# Reading an antibody interface on a nucleoside phosphorylase

A tyrosine on one strand of the Bacteroidota pyrimidine/purine nucleoside phosphorylase lies where all three heavy-chain binding loops of an antibody Fv meet. Here we vary that antibody and compare each mutant with the working design, the best one so far. Every structure and outcome reflects how a prediction model sees the interface, and none is a laboratory measurement.

Target sequence: MSTTNNESPVAHNSYFDGTVQSLALATDKGKATVGVMKPGKYTFGTAAPEEMIVVAGELNVKLPGEDWAVYYAHQPFSIAANQSFDVSCDNDVAYICYYG

Starting antibody: VH: EVQLVQSGAEVKKPGSSVKVSCKASGGIFKDSIFSWVRQAPGQGLEWMGAIILIYDLANYAQKFQGRVTITADESTSTAYMELSSLRSEDTAVYYCARKFKDNPESEYWGQGTLVTVSS VL: NFMLTQPHSVSESPGKTVTISCTRSSGSIEVDYVQWYQQRPGSAPTTVIYEDSKRPSGVPDRFSGSIDSSSNSASLTISGLKTEDEADYYCQSYDDSNKEWIFGGGTKLTVL

Structure prediction before any mutation:
């Protein structure tokens, strides 16, 4: 099991020089993060299955084997482990991501 | 620049445990996936397990389940792999490797740590 | 678990092209990305192909990866062979059923 040292009780992750950041939480569906993306274009890899749900804003997403599509608030998408996906947004986006 | 420096070679007796360290520099430590891969003399690569710090999750190969523990210490930027109940078949070079969620193209490897198990 | 089977060794002359196969024993090769690693004697592995066919920065474009669904296999192709390409090569993929990564048995490439 991971040994996280004596930092904040809410774990924090930062990607792309701080333009994407997330906070960890436990949920009834399992471990998750709630995050914010600043405008930009991003490529993420997966080491476990993920389900992402847009909370605020509009996110353009390119899933493996699919064309770019826009996801609006409350719309989910899923990615298997050992994949990558591209996203972009013109304005701030908030999301929740479930792992497992 | 991302670098991984592993602890030095070890000689162990059967039945004991070994804990190999992997000190990371560069990148954001908490965003890491650390994998451990071993290679017995003259043999191929064998994945042992990984710790996915961003998900607070560790996965282990079924072969090593119950004997291997993979951990990380953010305060020292160090990942660890501990293998217990050592046997002569565990003689191998043990590598750590590091990936980042926001950079799927890059994977960084430590120099390897030879662990010799002999009676 | 599935297995990834590679030829034990391959050889070819400088300047020529070699292809190393990686056949998946069960389940489709298409559903999980394949990586390829190069390991020179005495050194740690390095990635030469990720996500089936992509090259990390710094890897020459004479290295290419491909997937053949009909034979359920992946291939690493090295064109314009150079003596420094002499190494062991491993394919790798993911076993989602067991949540673990699987390496092929490895292929020793000799450049004659």
């Amino acid at each position: 099991m991971s040994t996280t040292n004596n930092e904040s009780p809410v774990a924090h992750n930062s990607y792309f020089d701080g333009t994407v950041q997330s906070l960890a939480l436990a949920t009834d569906k399992g471990k998750a993060t709630v995050g914010v993306m600043k405008p930009g274009k991003y490529t993420f890899g997966t080491a476990a299955p993920e389900e992402m749900i847009v909370v605020a804003g509009e996110l353009n997403v390119k899933l493996p084997g699919e064309d770019w599509a826009v996801y609006y608030a409350h719309q989910p998408f899923s990615i298997a482990a050992n994949q990558s996906f591209d996203v972009s947004c013109d304005n701030d986006v908030a999301y929740i991501c479930y792992y497992g | 620049e991302v670098q991984l420096v592993q602890s030095g070679a070890e000689v162990k007796k059967p039945g004991s445990s070994v804990k190999v360290s992997c000190k990371a520099s560069g990148g954001i430590f908490k965003d890491s996936i650390f994998s451990w891969v071993r290679q017995a003399p003259g043999q191929g690569l064998e994945w042992m397990g990984a710790i996915i710090l961003i998900y607070d999750l560790a996965n282990y190969a079924q072969k090593f389940q119950g004997r291997v523990t993979i951990t990380a210490d953010e305060s020292t930027s160090t990942a660890y792999m501990e293998l217990s109940s050592l046997r002569s078949e565990d003689t191998a070079v043990y590598y750590c490797a590091r990936k980042f969620k926001d950079n799927p193209e890059s994977e960084y490897w430590g120099q390897g740590t030879l662990v010799t198990v002999s009676s | 678990n599935f297995m990834l089977t590679q030829p034990h060794s391959v050889s070819e002359s400088p300047g020529k092209t070699v292809t190393i196969s990686c056949t998946r024993s069960s389940g489709s090769i298409e559903v999980d990305y394949v990586q390829w690693y190069q390991q020179r004697p005495g050194s740690a592995p390095t990635t030469v192909i990720y996500e089936d066919s992509k090259r990390p920065s710094g890897v020459p474009d004479r290295f290419s990866g491909s997937i053949d669904s009909s034979s359920n296999s992946a291939s690493l192709t090295i064109s314009g062979l150079k003596t420094e390409d002499e190494a062991d090569y491993y394919c790798q993929s993911y076993d989602d059923s067991n949540k673990e990564w699987i390496f092929g048995g490895g292929t020793k490439l000799t450049v004659l």

Antibody residues are marked HC (heavy chain) or LC (light chain), while unmarked residues, such as that tyrosine, Y15, belong to the target. Numbering runs sequentially along each chain.

## 1. HC position 28

HC I28, in CDR-H1, rests against the target's S14. Mutating I to T at position 28 leaves predicted binding about the same, and the working design stays.

Threonine finds no lasting partner, and HC K30 and HC D31 lose their hydrogen bonds to N13. The contacts do not explain why this costs so little.

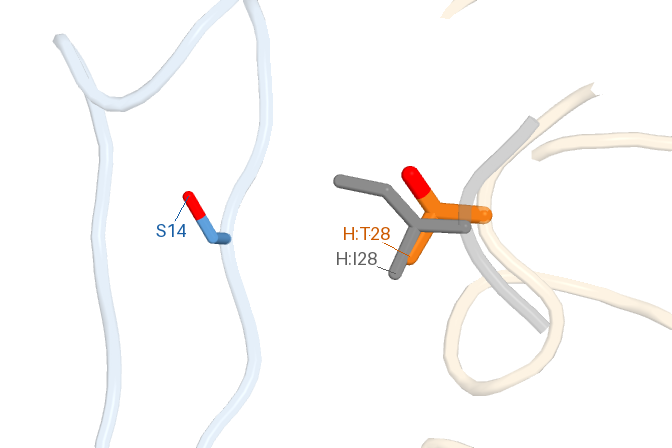
HC I to T at position 28, with the old side chain gray, the new one orange and target S14 blue. These views use one predicted model apiece and draw its polar contacts as dashes; a bond that most other predictions lack is treated as absent in the text.

## 2. HC position 102

In CDR-H3, HC D102 lies against Y15 and F16 and hydrogen-bonds to the F16 backbone. Changing D to V at position 102 is predicted to weaken binding.

The model cannot place this mutant reliably. Valine's inability to make that hydrogen bond, or its branched shape, may be responsible.

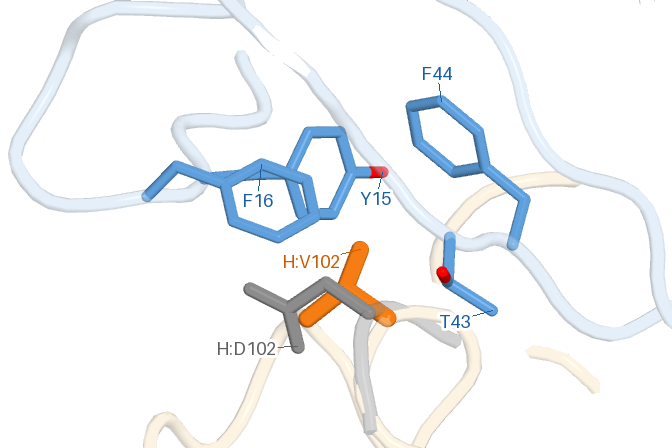
HC D to V at position 102, with target Y15 and F16.

## 3. HC position 55

The mutation is Y to H at position 55, in CDR-H2, where HC Y55 touches A47, A48 and Y99 and hydrogen-bonds to E50. The mutant comes out behind in the prediction.

No dependable arrangement emerges, but histidine may be too polar for these largely nonpolar neighbors.

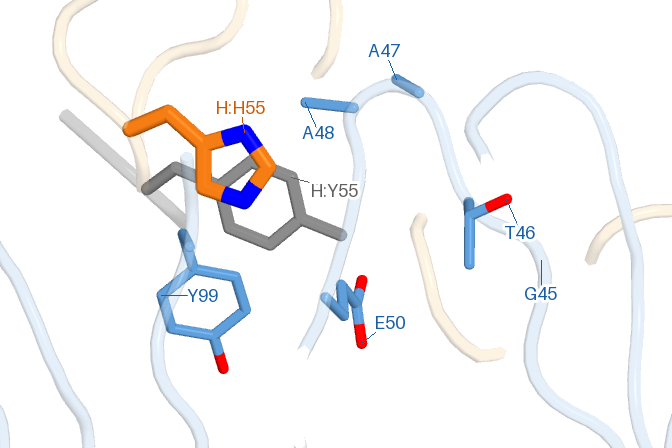
HC Y to H at position 55, with target A47, A48, E50 and Y99.

## 4. HC position 30

HC K30, in CDR-H1, hydrogen-bonds to N13 through its own backbone. Mutating K to R at position 30 is predicted to stabilize the complex, so arginine joins the working design.

Its side chain touches A11 and hydrogen-bonds to N13, although HC D31 loses its bond there. With the charge unchanged, arginine's longer reach and extra hydrogen-bond donors probably make the difference.

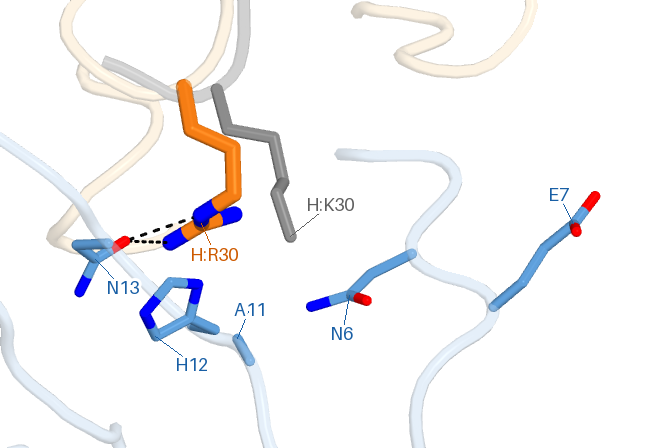
HC K to R at position 30, with target A11 and N13.

## 5. LC position 94

LC Y94, in CDR-L3, leans on the loop residues A81 and N82. Changing Y to R at position 94 is predicted to destabilize the complex severely.

The resulting placement is uncertain. A flexible, charged side chain may be a poor substitute for a flat ring against this loop.

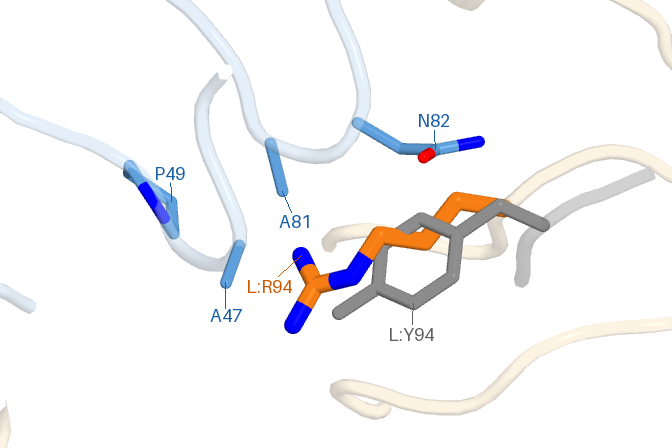
LC Y to R at position 94, with target A81 and N82.

## 6. HC position 102

Mutating D to W at position 102 replaces the HC aspartate that touches Y15 and F16 and bonds to the latter's backbone. In the prediction, this mutant falls behind.

Tryptophan still meets both aromatic residues, but the hydrogen bond disappears and HC P104 leaves G45. Its bulk may displace part of CDR-H3.

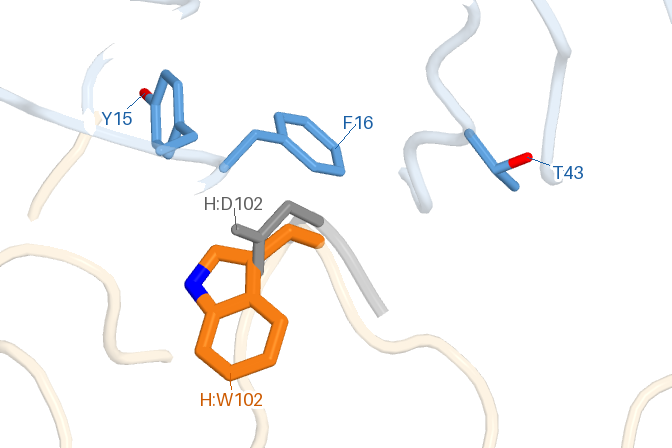
HC D to W at position 102, with target Y15 and F16.

## 7. HC position 102

The same HC aspartate, beside Y15 and bonded to F16, now changes from D to S at position 102. This is predicted to strengthen binding, and serine is carried forward.

Serine touches both residues without the hydrogen bond, so that bond appears dispensable. HC K101 also loses contact with Y15. No new contact explains the gain, but a small, neutral polar group may be cheaper to bury than a charge.

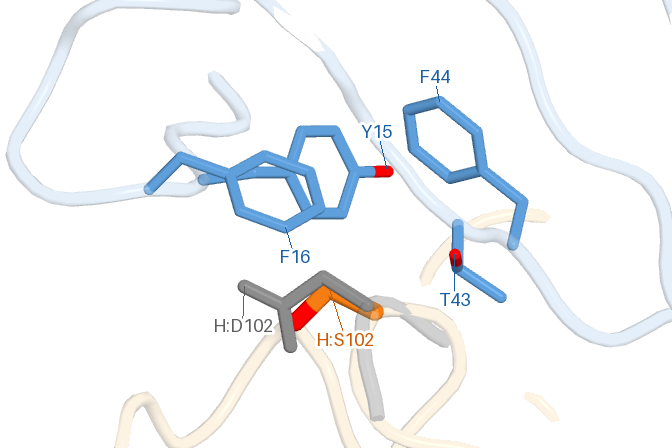
HC D to S at position 102, with target Y15 and F16.

## 8. HC position 102 and LC position 33

This mutant combines HC S to I at position 102 with LC Y to S at position 33. The HC serine touches Y15 and F16, while the CDR-L1 tyrosine touches N82 and Q83 and bonds to N82 through its backbone. Together they are predicted to weaken binding.

Isoleucine adds contact with F44, and LC S33 bonds to the backbones of A81 and N82. The antibody shifts, gaining some contacts but losing others, including a backbone bond between HC A72 and T3. Neither mutation can be blamed alone.

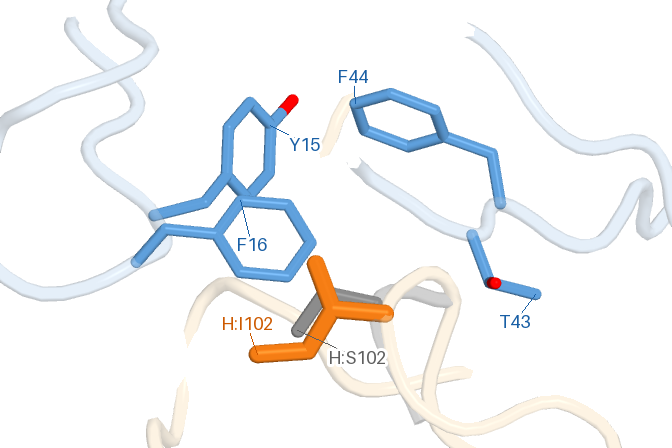
HC S to I at position 102, with target Y15, F16 and F44.

## 9. LC positions 32 and 51

Here the LC mutations are D to Y at position 32 and E to L at position 51. The CDR-L1 aspartate only grazes N82, and the CDR-L2 glutamate hydrogen-bonds to S84. The prediction puts this pair far behind.

Tyrosine merely brushes A80 and A81, while leucine meets Q83 without bonding to S84. HC D56 loses its salt bridge to K31, and LC Y94 leaves N82. These losses plausibly outweigh a new bond from LC Q35 to N82.

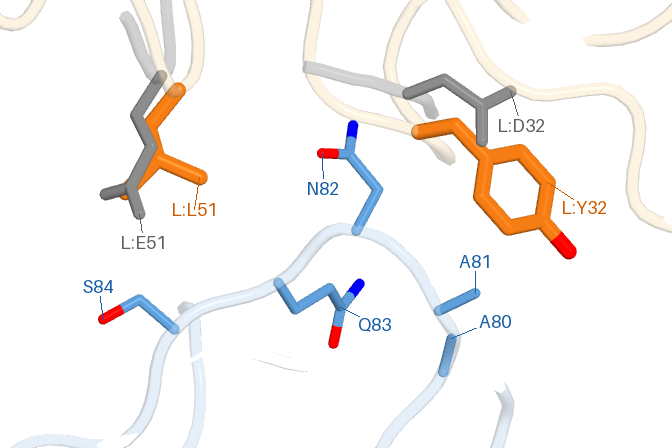
LC D to Y at position 32 and E to L at position 51, with target A80 through S84.

## 10. HC position 55

HC Y55 sits among A47, A48, E50 and Y99, hydrogen-bonded to E50. Mutating Y to R at position 55 is predicted to destabilize the complex.

Arginine touches A48 and Y99 and bonds to the backbones of A48, P49 and Y99, yet forms no salt bridge with E50. The new bonds may not repay the cost of drawing its charge out of water.

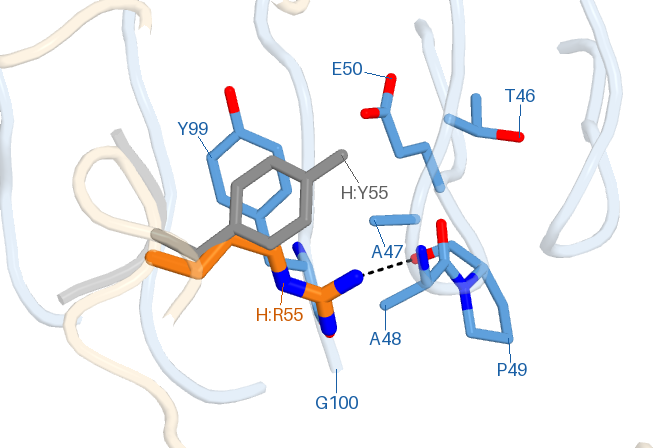
HC Y to R at position 55, with target A48, P49, E50 and Y99.

## 11. HC positions 54 and 56

CDR-H2 receives I to F at position 54 and D to R at position 56. HC I54 contacts N13 and Y15, while HC D56 forms a salt bridge with K31 and hydrogen-bonds to S2, T3 and T4. Predicted binding weakens.

Phenylalanine only skims the target, arginine keeps just a backbone bond to K31, and HC R30 loses its bond to N13. Poor ring fit and repulsion from K31 could both contribute.

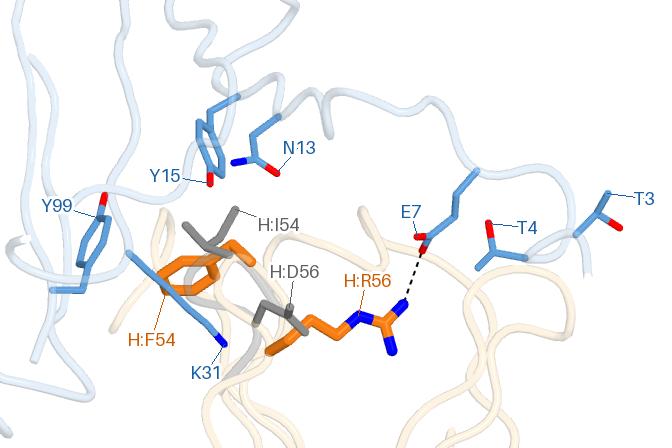
HC I to F at position 54 and D to R at position 56, with target N13, Y15 and K31.

## 12. HC position 56 and LC position 94

HC D to E at position 56 accompanies LC Y to P at position 94. The aspartate engages K31 and S2 through T4, and the tyrosine covers A81 and N82. The mutant comes out behind in the prediction.

Glutamate retains only the salt bridge, and proline touches only N82. Either reduction in contact could account for the result.

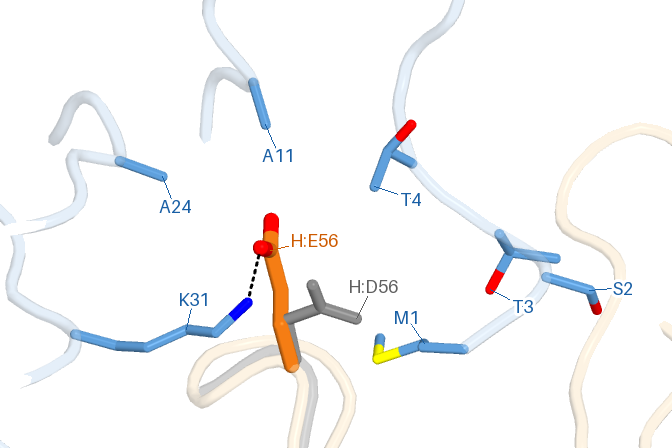
HC D to E at position 56, with target S2, T3, T4 and K31.

## 13. HC position 102

HC S102, nestled against Y15 and F16, changes from S to R at position 102. Binding is predicted to weaken sharply.

The model settles on no trustworthy arrangement. Arginine is both large and charged, which likely suits this spot especially poorly.

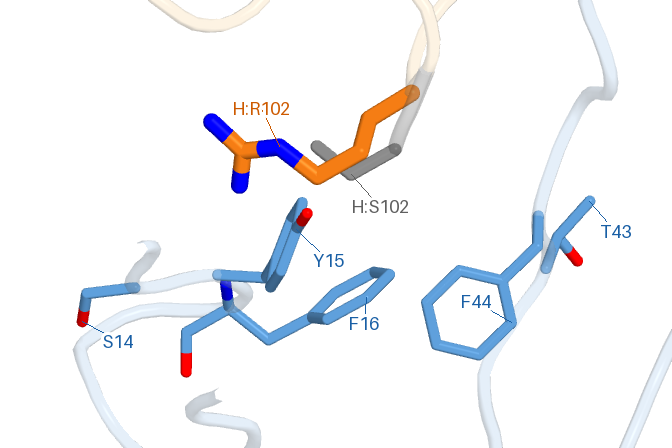
HC S to R at position 102, with target Y15 and F16.

## 14. HC position 30 and LC position 96

This mutant pairs HC R to K at position 30 with LC D to S at position 96. The arginine hydrogen-bonds to N13, while the CDR-L3 aspartate has no consistent target partner. The pair is predicted to destabilize the complex.

Lysine bonds to the H12 backbone instead, and serine makes no lasting contact. Since mutant 4 isolates the reverse HC mutation, losing arginine is the likelier cause.

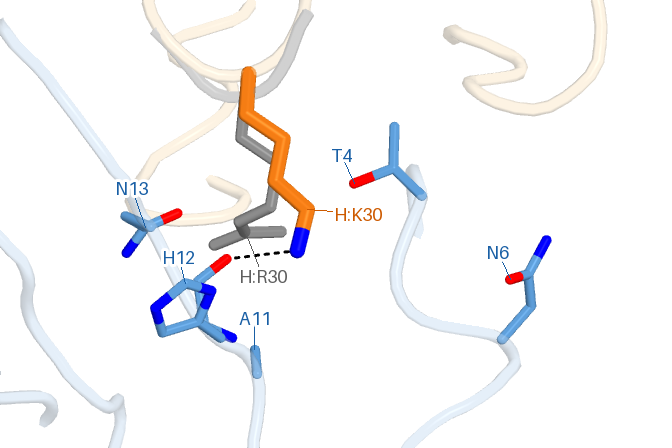
HC R to K at position 30, with target H12 and N13.

## 15. HC position 55

Mutating Y to V at position 55 replaces the HC tyrosine that contacts A47, A48 and Y99 and bonds to E50. The mutant comes out far ahead in the prediction and becomes the working design.

Valine settles against K31, A32 and Y99. HC I52 reaches A48, the HC I54 backbone bonds to N13, and HC K101 regains Y15, although HC D56 loses its salt bridge. A compact hydrophobic residue may seat the loop better than tyrosine, histidine or arginine does.

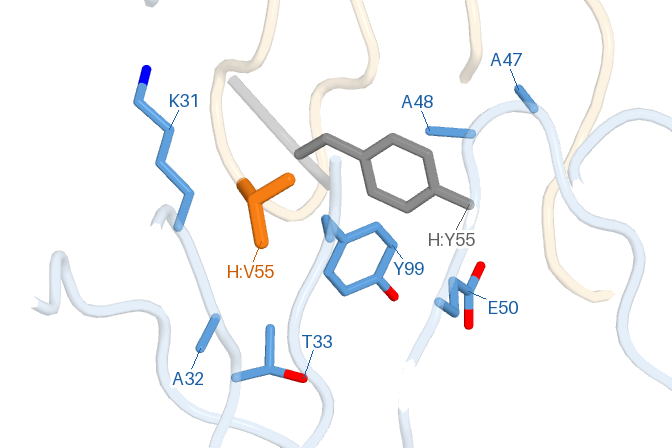
HC Y to V at position 55, with target K31, A32 and Y99.

## 16. LC positions 33 and 101

The LC mutations are Y to G at position 33 and, in CDR-L3, W to N at position 101. Both aromatic residues touch N82, and the tyrosine also meets Q83. The combination is predicted to strengthen binding and is kept.

Glycine hardly reaches Q83, while asparagine hydrogen-bonds to N82. HC I52 and HC K101 gain contacts with Y99, and LC Y94 leaves N82. Less bulk may let the antibody settle better, though neither mutation is tested alone.

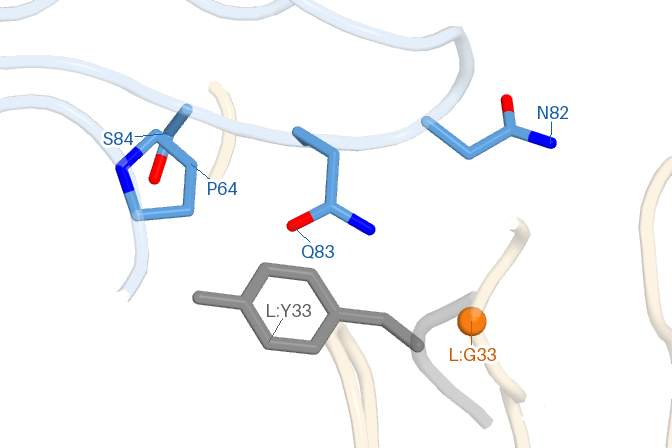
LC Y to G at position 33, with target N82 and Q83.

## What the predictions favor

The best design overall carries HC R30, HC V55, HC S102, LC G33 and LC N101. It comes out far ahead of the start in the prediction, with a confidently modelled interface.

Final antibody: VH: EVQLVQSGAEVKKPGSSVKVSCKASGGIFRDSIFSWVRQAPGQGLEWMGAIILIVDLANYAQKFQGRVTITADESTSTAYMELSSLRSEDTAVYYCARKFKSNPESEYWGQGTLVTVSS VL: NFMLTQPHSVSESPGKTVTISCTRSSGSIEVDGVQWYQQRPGSAPTTVIYEDSKRPSGVPDRFSGSIDSSSNSASLTISGLKTEDEADYYCQSYDDSNKENIFGGGTKLTVL

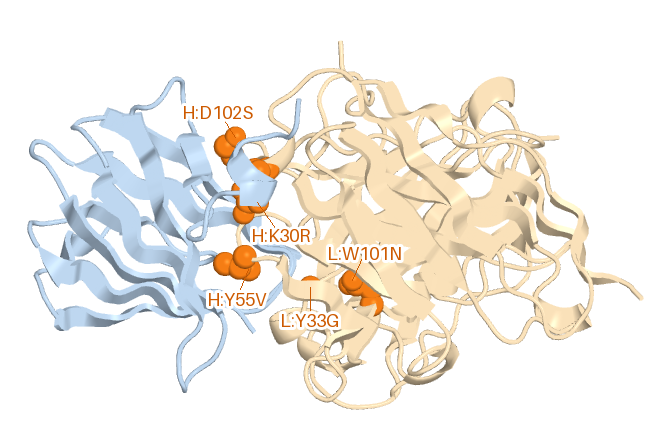
The final complex, with the target pale blue, the antibody pale orange and side chains that differ from the start as orange spheres.

The heavy chain carries much of the modelled interface. HC I54 lies against N13 and Y15, while HC K101, never varied here, pairs with the G45 backbone and forms a salt bridge with E50. Around them, the predictions favor arginine at HC 30 to reach N13, a compact hydrophobic residue at HC 55 beside A32 and Y99, and a small, neutral polar one at HC 102 against Y15 and F16.

Along A81 through S84, they favor LC G33 and LC N101 as a pair, with tyrosine kept at LC 94. Paired mutations give less certain support for keeping LC E51, HC I54 and HC D56. They disfavor bulky or branched hydrophobic residues at HC 102, histidine at HC 55, and arginine at HC 55, HC 102 or LC 94.